# Designing a minibinder against a Variovorax pilin

The target was the major type 1 subunit fimbrin (pilin) from Variovorax.

Target sequence: MNQFTIAKIVAVAALGVAAQSAFAIDGTVNFKGKIIEAPCSIAGESKNQNVELGTISTAYMATADGTKSTPVPFVIKLMNCGETATGATVTFSGPPHADNSAYLAVGLGETDPAAGVGIEVLDSAGSQIANNAASANYSLGKGDFSLQFKAGYVTTKKDTVKSGSGNAVANFTIAYK

Starting binder sequence: SSEPSALMEWRDSVMAKGEPEKFKDRVKALQTDPELQKHYKRYVAMTDGEARVAYFREHVLPQ

Folding the sequences together gives this model.
């Protein structure tokens, strides 16, 4: 096969390439992910979750400073923990309540925020995880784990309790042992 | 209530952009930056709902 025979083959191949583009595709699937150095991955549903604290009356919350609504459970799901995963602590960080920085502020950036109440986060034993403080240790091993928490309202100043939005935001950070 | 707050809108935006450190840095600034703390105290003291939301966006959230 000389250079002239190769040139004819290239021309046929160019037409064949155009014919290959006639095999239409019906759609695209994009797979996205990341491989990380951390011992565990965080389940997608735990990365940006909403916790419904319910509707609590002002009459109840105005009873006394430190009055608490019934805590609502929530979890942070860890997945694919390797054999080196022995424990974790979790820190919740959000805008601090003006009366007590250990609590999350509520209703920030809203037209009708509640007053005199903040949000408390609790560990599985019911102990407070203060805003910007690390939790007690959660034991880990190989596999999947659900880190158990609770959240609820706490009255900061009973005489200032006012109805309104009790919404808050926080980020969380996991520190592995 | 059902309407997203200015804070939630901003937090969700920075998370969607893959910039979670901006939220963390702003939360830290509310505790450490005297000029931001003046704005935060001003915001907390406001009583007009629309004016306080506008003030929050302009002076408490990053530009």
């Amino acid at each position: 096969m000389n250079q002239f025979t190769i040139a004819k083959i290239v021309a046929v191949a160019a037409l064949g390439v155009a014919a290959q583009s006639a095999f239409a595709i019906d759609g695209t699937v994009n797979f996205k992910g990341k491989i990380i150095e951390a011992p565990c991955s965080i389940a997608g549903e735990s990365k940006n979750q909403n916790v419904e604290l319910g509707t609590i009356s002002t009459a109840y919350m105005a009873t006394a400073d430190g009055t608490k609504s019934t805590p609502v459970p929530f979890v942070i799901k860890l997945m694919n923990c390797g054999e080196t995963a022995t424990g974790a602590t979790v820190t919740f960080s959000g805008p601090p309540h003006a009366d007590n920085s250990a609590y999350l502020a509520v209703g920030l950036g809203e037209t009708d925020p509640a007053a005199g109440v903040g949000i408390e986060v609790l560990d599985s034993a019911g102990s407070q995880i203060a805003n910007n403080a690390a939790s007690a240790n959660y034991s880990l091993g190989k596999g999947d784990f659900s880190l158990q928490f609770k959240a609820g309202y706490v009255t900061t100043k009973k005489d200032t309790v006012k109805s309104g939005s009790g919404n808050a935001v926080a980020n969380f950070t996991i520190a592995y042992k | 209530s059902s309407e997203p707050s200015a804070l939630m809108e901003w937090r969700d935006s920075v998370m969607a952009k893959g910039e979670p450190e901006k939220f963390k840095d702003r939360v830290k600034a509310l505790q450490t930056d005297p000029e931001l703390q003046k704005h935060y105290k001003r915001y907390v003291a406001m009583t007009d709902g629309e004016a306080r939301v506008a003030y929050f966006r302009e002076h408490v959230l990053p530009q």

Every structure and binding effect here was computed rather than measured, so any of them could be mistaken.

## 1. Q31→E

We began with Q31→E in the binder's second helix, and the predicted affinity came back essentially flat. The starting design could not be placed reliably on the target, and neither could this variant. Trading an amide for a negative charge left us with no contacts to interpret, so the starting design remained the parent sequence.

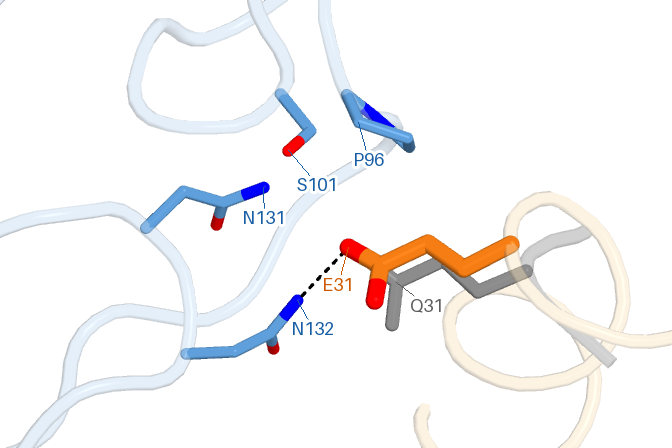
Q31→E near target residues P96, S101, N131 and N132, with the old side chain in gray, the new one in orange and the target's residues in blue. In every panel, a dashed line is a polar contact in that particular model; some don't hold up in repeat predictions, and the text doesn't count them.

## 2. L7→Y/R11→M/V53→A

The predicted effect of L7→Y/R11→M/V53→A on binding was negative. Together these substitutions added an aromatic ring and removed a charge in the first helix, and shortened a side chain in the fourth. Again there was no dependable binding position, so contacts could not explain the decline. We kept the parent sequence.

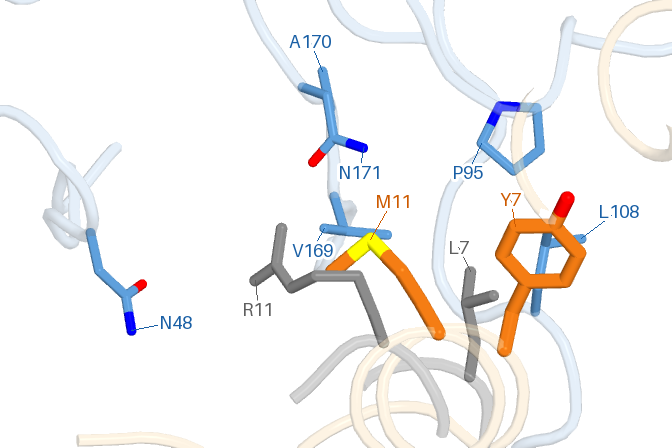
L7→Y and R11→M, with target residues N48, P95, L108, V169, A170 and N171.

## 3. Q31→M

If you made Q31→M instead, predicted binding went up. The binder now settled into a defined position, with M31 lying against the target's loop residues P96, N131 and N132.

Think about what we had tried at this position. Glutamine and glutamate both have polar tips, whereas methionine is flexible and largely nonpolar. It probably made a better partner for the proline ring and cost less to take out of water. This variant became the parent sequence.

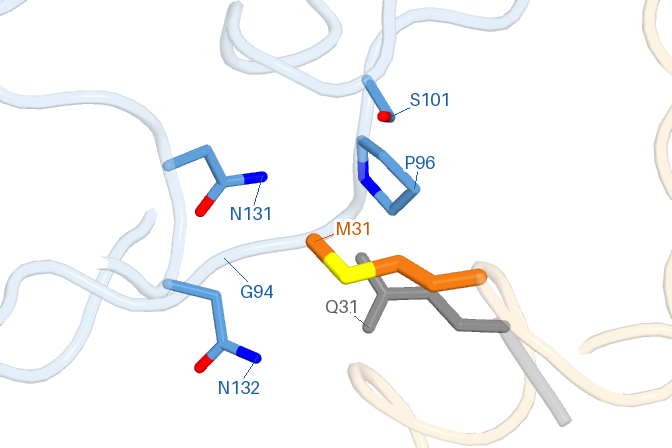
Q31→M, with target residues G94, P96, S101, N131 and N132.

## 4. F23→Y

When F23→Y was introduced into the parent sequence, predicted binding declined sharply. F23, on the binder's second helix, had rested against target residues G94, P95, V169 and N171. With tyrosine there, the model could no longer place the binder with confidence.

The only difference was a hydroxyl group. Perhaps there was no room for it, or it was buried without a hydrogen-bonding partner. We kept phenylalanine.

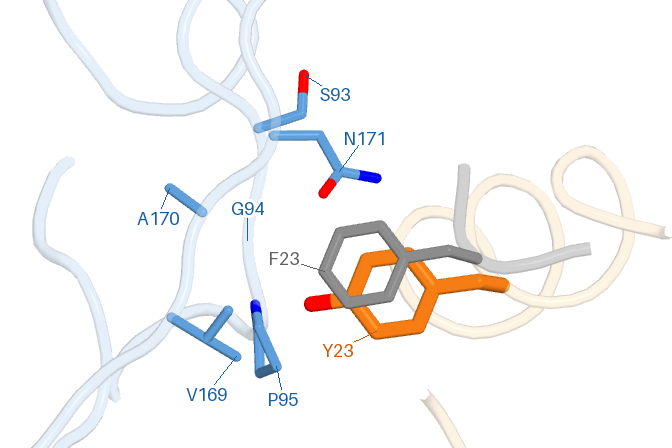
F23→Y, with target residues S93, G94, P95, V169, A170 and N171.

## 5. L30→V

For L30→V, the affinity prediction was down, and by a lot. L30, further along the same helix, had covered the target's consecutive prolines, P95 and P96, and the variant lost its well-defined position.

Valine is nonpolar too, so why the difference? It is shorter and branches closer to the backbone, which may have left the prolines out of reach, and it is less comfortable in a helix. Leucine stayed.

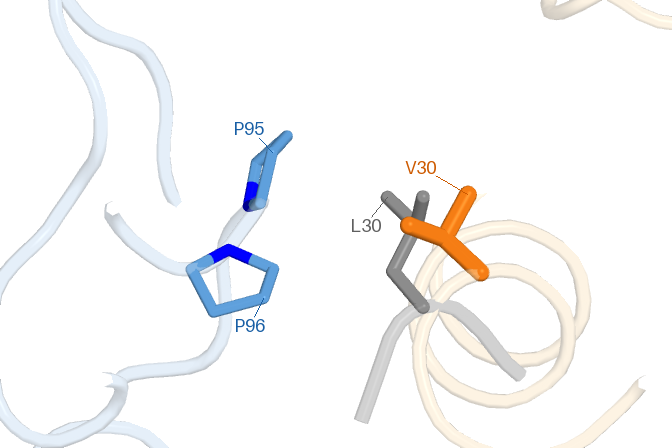
L30→V, with target residues P95 and P96.

## 6. E50→K

The effect of E50→K on modelled binding was about neutral. E50, in the binder's fourth helix, had only grazed the target's T111, and lysine made no lasting contact. Even a charge reversal mattered little, presumably because this side chain lay at the margin of the interface. The parent sequence was unchanged.

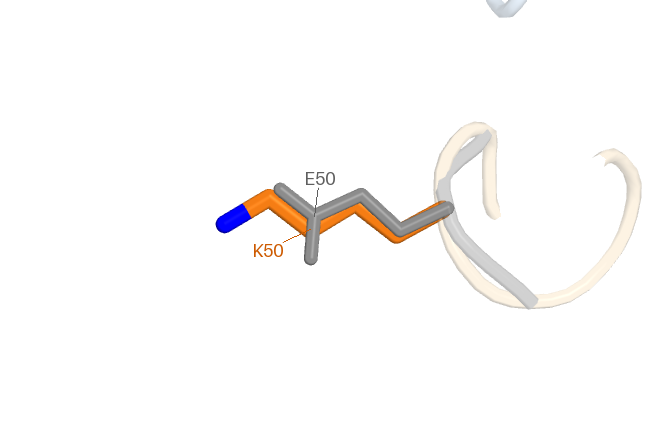
E50→K, with no target residue near enough to be drawn.

## 7. F23→W/M31→F/F56→T

If you combined F23→W/M31→F/F56→T, predicted binding went down steeply, and the binder no longer had a reliable placement. All of these binder positions had been touching the target: F23 around G94, P95, V169 and N171, M31 at P96, N131 and N132, and F56, from the fourth helix, at L108 and G109.

The larger rings might have crowded their sites, or the small, polar threonine might have left L108 uncovered. We could not separate those possibilities, and none of the substitutions was carried forward.

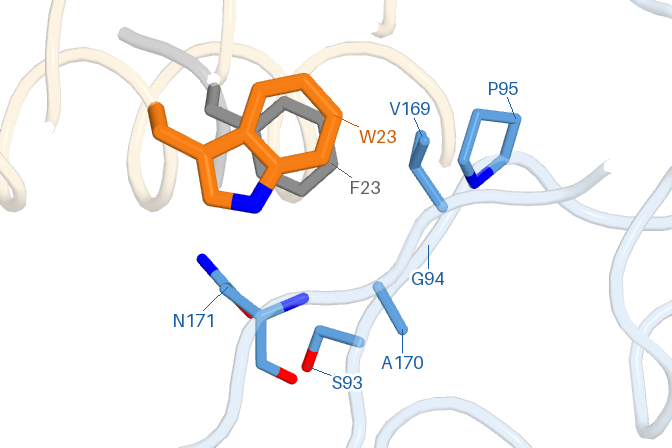
F23→W, with target residues S93, G94, P95, V169, A170 and N171.

## 8. R11→Y

When R11→Y went into the parent sequence, predicted binding improved greatly. R11, in the binder's first helix, had leaned on the target's V169 and hydrogen-bonded to N171 and the backbone of A170. Tyrosine kept the V169 contact and a hydrogen bond to N171, but gave up the bond to A170.

Notice that the design gained while losing a hydrogen bond, so the contacts alone did not explain the result. Plausibly, a rigid ring covered the valine better than a flexible, charged chain, while still offering a polar tip. This variant became the parent sequence.

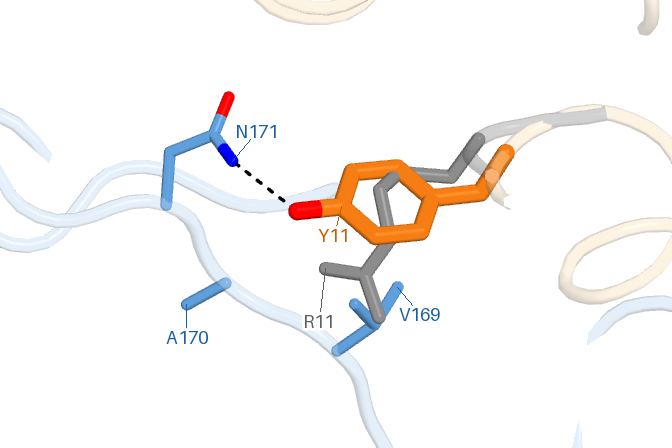
R11→Y, with target residues V169, A170 and N171.

## 9. E50→P

With E50→P, the predicted affinity registered as roughly flat. Neither residue kept up any contact with the target. Proline often disrupts helices, but this position lay near the beginning of the binder's fourth helix, where it tends to be easier to accommodate. We stayed with the parent sequence.

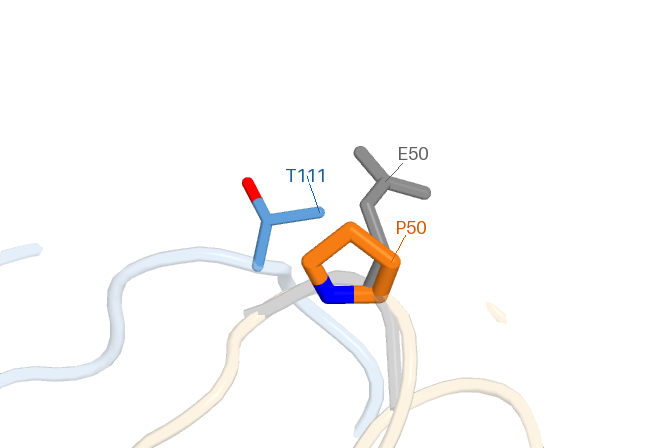
E50→P, with target residue T111.

## 10. F23→M/L30→E/Y43→W

The computed effect of F23→M/L30→E/Y43→W on binding was strongly negative, and no trustworthy placement remained. The binder lost the F23 ring that had met the target's G94, P95, V169 and N171, and it gained a charge where L30 had met P95 and P96.

Meanwhile Y43, in the binder's third helix, had touched the target's L108 and hydrogen-bonded to the backbone of G109, and tryptophan lacks its hydroxyl. Any of these changes could have contributed, and the parent sequence stood.

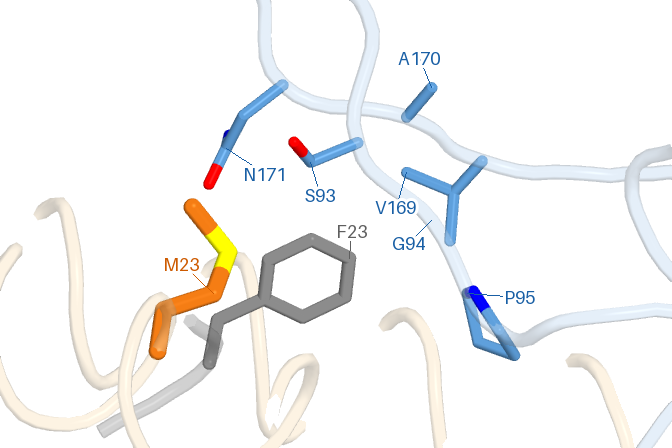
F23→M, with the variant superimposed on the parent sequence's pose and target residues S93, G94, P95, V169, A170 and N171 shown.

## 11. E50→K

If you made E50→K again, now with Y11 present in the binder, predicted binding more or less stayed put. Neither glutamate nor lysine held a contact with the target, which supported the idea that this position had little to do with recognition. We kept the parent sequence.

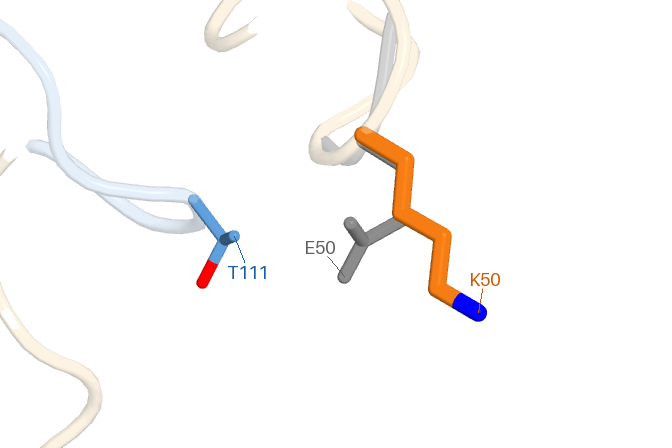
E50→K, with target residue T111.

## 12. L7→M/V27→A/Y40→N

When L7→M/V27→A/Y40→N was introduced, modelled binding fell a long way. In the binder's first helix, L7 had touched target residues P95, L108 and V169, but methionine missed V169. In the second helix, alanine still met the target's G94 and P95, as V27 had.

In the third helix, Y40 had hydrogen-bonded to the backbone of the target's P96 and lain against A98 and L108. The much shorter asparagine merely brushed P96 and L108.

New contacts did appear: binder Y43 hydrogen-bonded to the target backbone at G107 and E110, and binder R52 met the target's T111. They apparently did not make up for the losses, though we could not say which substitution cost most. The variant was set aside.

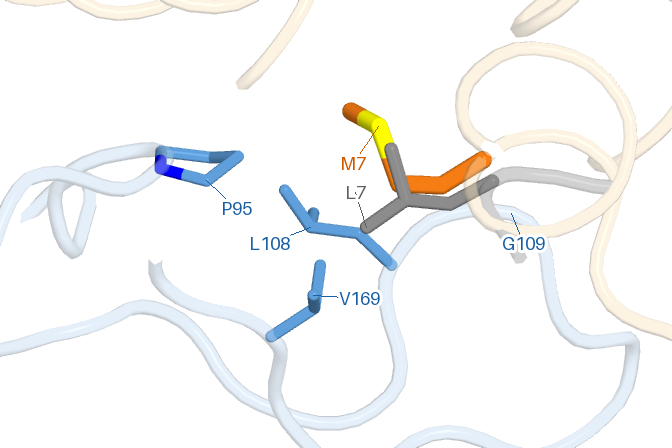
L7→M, with target residues P95, L108, G109 and V169.

## 13. S1→D/E50→K/F56→M

For S1→D/E50→K/F56→M, the affinity prediction pointed steeply down. At the binder's N-terminus, S1 had just brushed the target's E110, and aspartate made no lasting contact. Position 50 stayed clear of the target. Methionine at 56 kept the target's L108 but lost G109. Elsewhere, binder residues F23, V27 and M31 picked up target residues A170, S93 and N131, respectively.

Since E50→K alone had been neutral, suspicion fell on the other substitutions. A flat ring may have suited the glycine better, or the aspartate may have been repelled by E110. The parent sequence stayed.

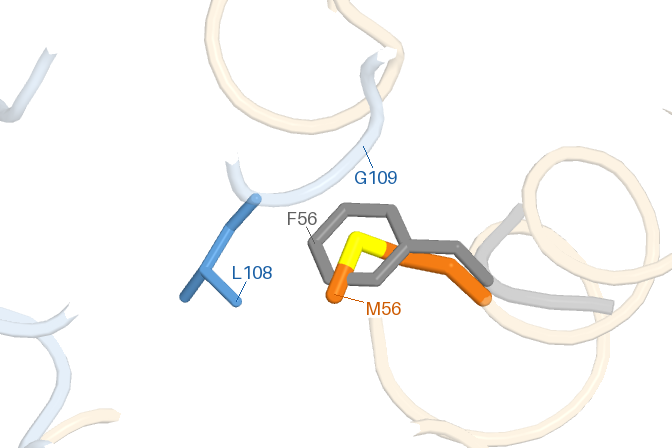
F56→M, with target residues L108 and G109.

## 14. L7→A/K24→D/L30→P

The predicted effect of L7→A/K24→D/L30→P on binding was heavily negative, and the binder's position became uncertain. Alanine removed most of the side chain that had spanned the target's P95, L108 and V169. Proline replaced the leucine over the target's P95 and P96, and could also have distorted the second helix. K24, on that helix, had only skimmed the target's T173.

Losing the leucines was a plausible explanation, but the variant did not isolate any substitution, and we dropped it.

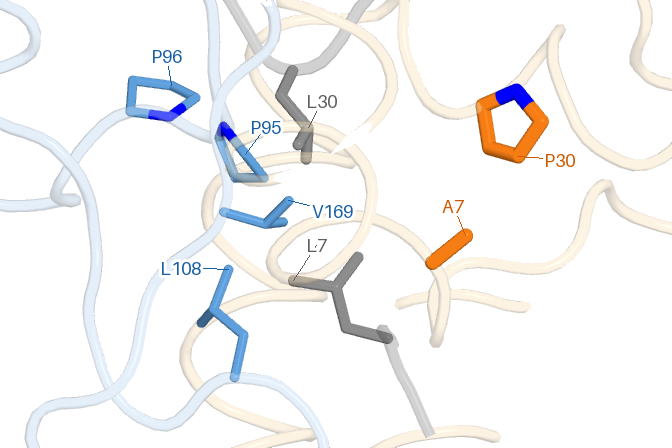
L7→A and L30→P, with the variant overlaid on the parent sequence's pose and target residues P95, P96, L108 and V169 shown.

## 15. Y11→M

If you made Y11→M, predicted binding went down substantially. Methionine still touched the target's V169, but the hydrogen bond to N171 was gone.

Now compare the residues we had seen at this position. Arginine offered hydrogen bonds without a ring, methionine offered nonpolar contact alone, and tyrosine beat each of them. The likeliest reading was that this site rewarded a ring and a polar tip together. We kept tyrosine.

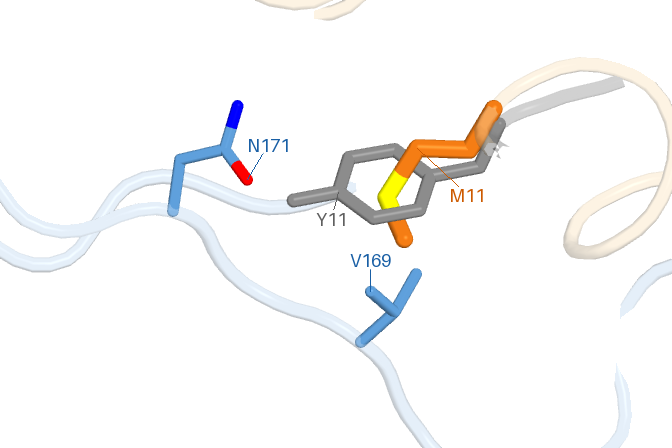
Y11→M, with target residues V169 and N171.

## 16. K24→D/D33→N/E50→K

When K24→D/D33→N/E50→K was introduced into the parent sequence, predicted binding improved. Where binder K24 had skimmed the target's T173, aspartate now hydrogen-bonded to N171, on a target strand. Binder positions 33, in a loop, and 50 made no sustained target contact before or after. Elsewhere, the binder's E3 came to lie against the target's E110 and hydrogen-bonded to T111.

Aspartate is a good acceptor for an asparagine amide, which made D24 an attractive explanation. But it was never tested alone, and it had also been in the poorly ranked variant 14, so the credit belonged to the combination. This variant became the parent sequence.

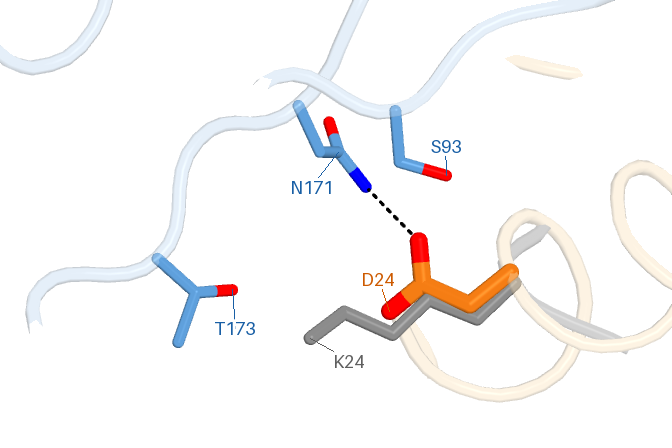
K24→D, with target residues S93, N171 and T173.

## What this target wanted from a binder

That last variant was the best overall, carrying R11→Y/K24→D/Q31→M/D33→N/E50→K. It had a confidently modelled interface and was predicted to bind far better than the starting design.

Final binder sequence: SSEPSALMEWYDSVMAKGEPEKFDDRVKALMTNPELQKHYKRYVAMTDGKARVAYFREHVLPQ

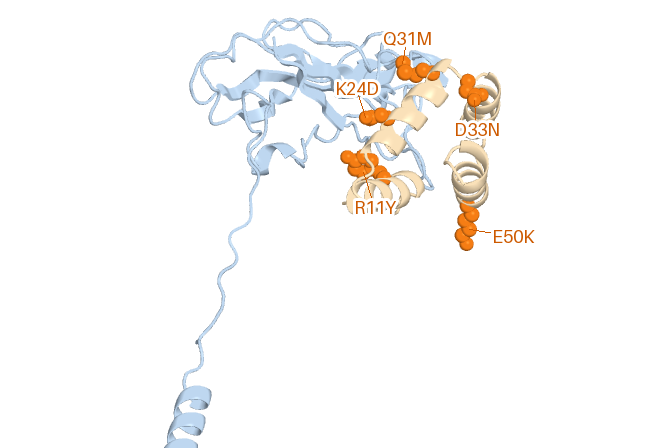
The final complex, with the target in pale blue, the binder in pale orange and the side chains that differ from the start as orange spheres.

So what should you take away? The predictions favored nonpolar cover over the target's loops, around G94, P95, P96, L108 and V169. On the binder, the clearest evidence was for phenylalanine at 23, leucine at 30 and methionine at 31. L7, V27 and F56 added to that surface, although they were only ever changed alongside other residues.

The predictions also favored side chains that paired this cover with a hydrogen bond. Binder Y11 did so at the target's V169 and N171, with D24 also bonding to N171. Binder Y40 and Y43 both lay against the target's L108 while bonding to the backbone of P96 and G109, respectively. Near the binder's N-terminus, S5 and A6 bonded to the target backbone at L108 and G109, and E3 bonded to T111 despite the nearby like charge of E110.

The changes to avoid, according to the predictions, were adding a hydroxyl at binder position 23, shortening leucine to valine at 30, and giving up tyrosine at 11. Combinations that trimmed the nonpolar contacts also fared badly, even when they gained contacts elsewhere. Position 50, at the margin, tolerated glutamate, lysine and proline about equally.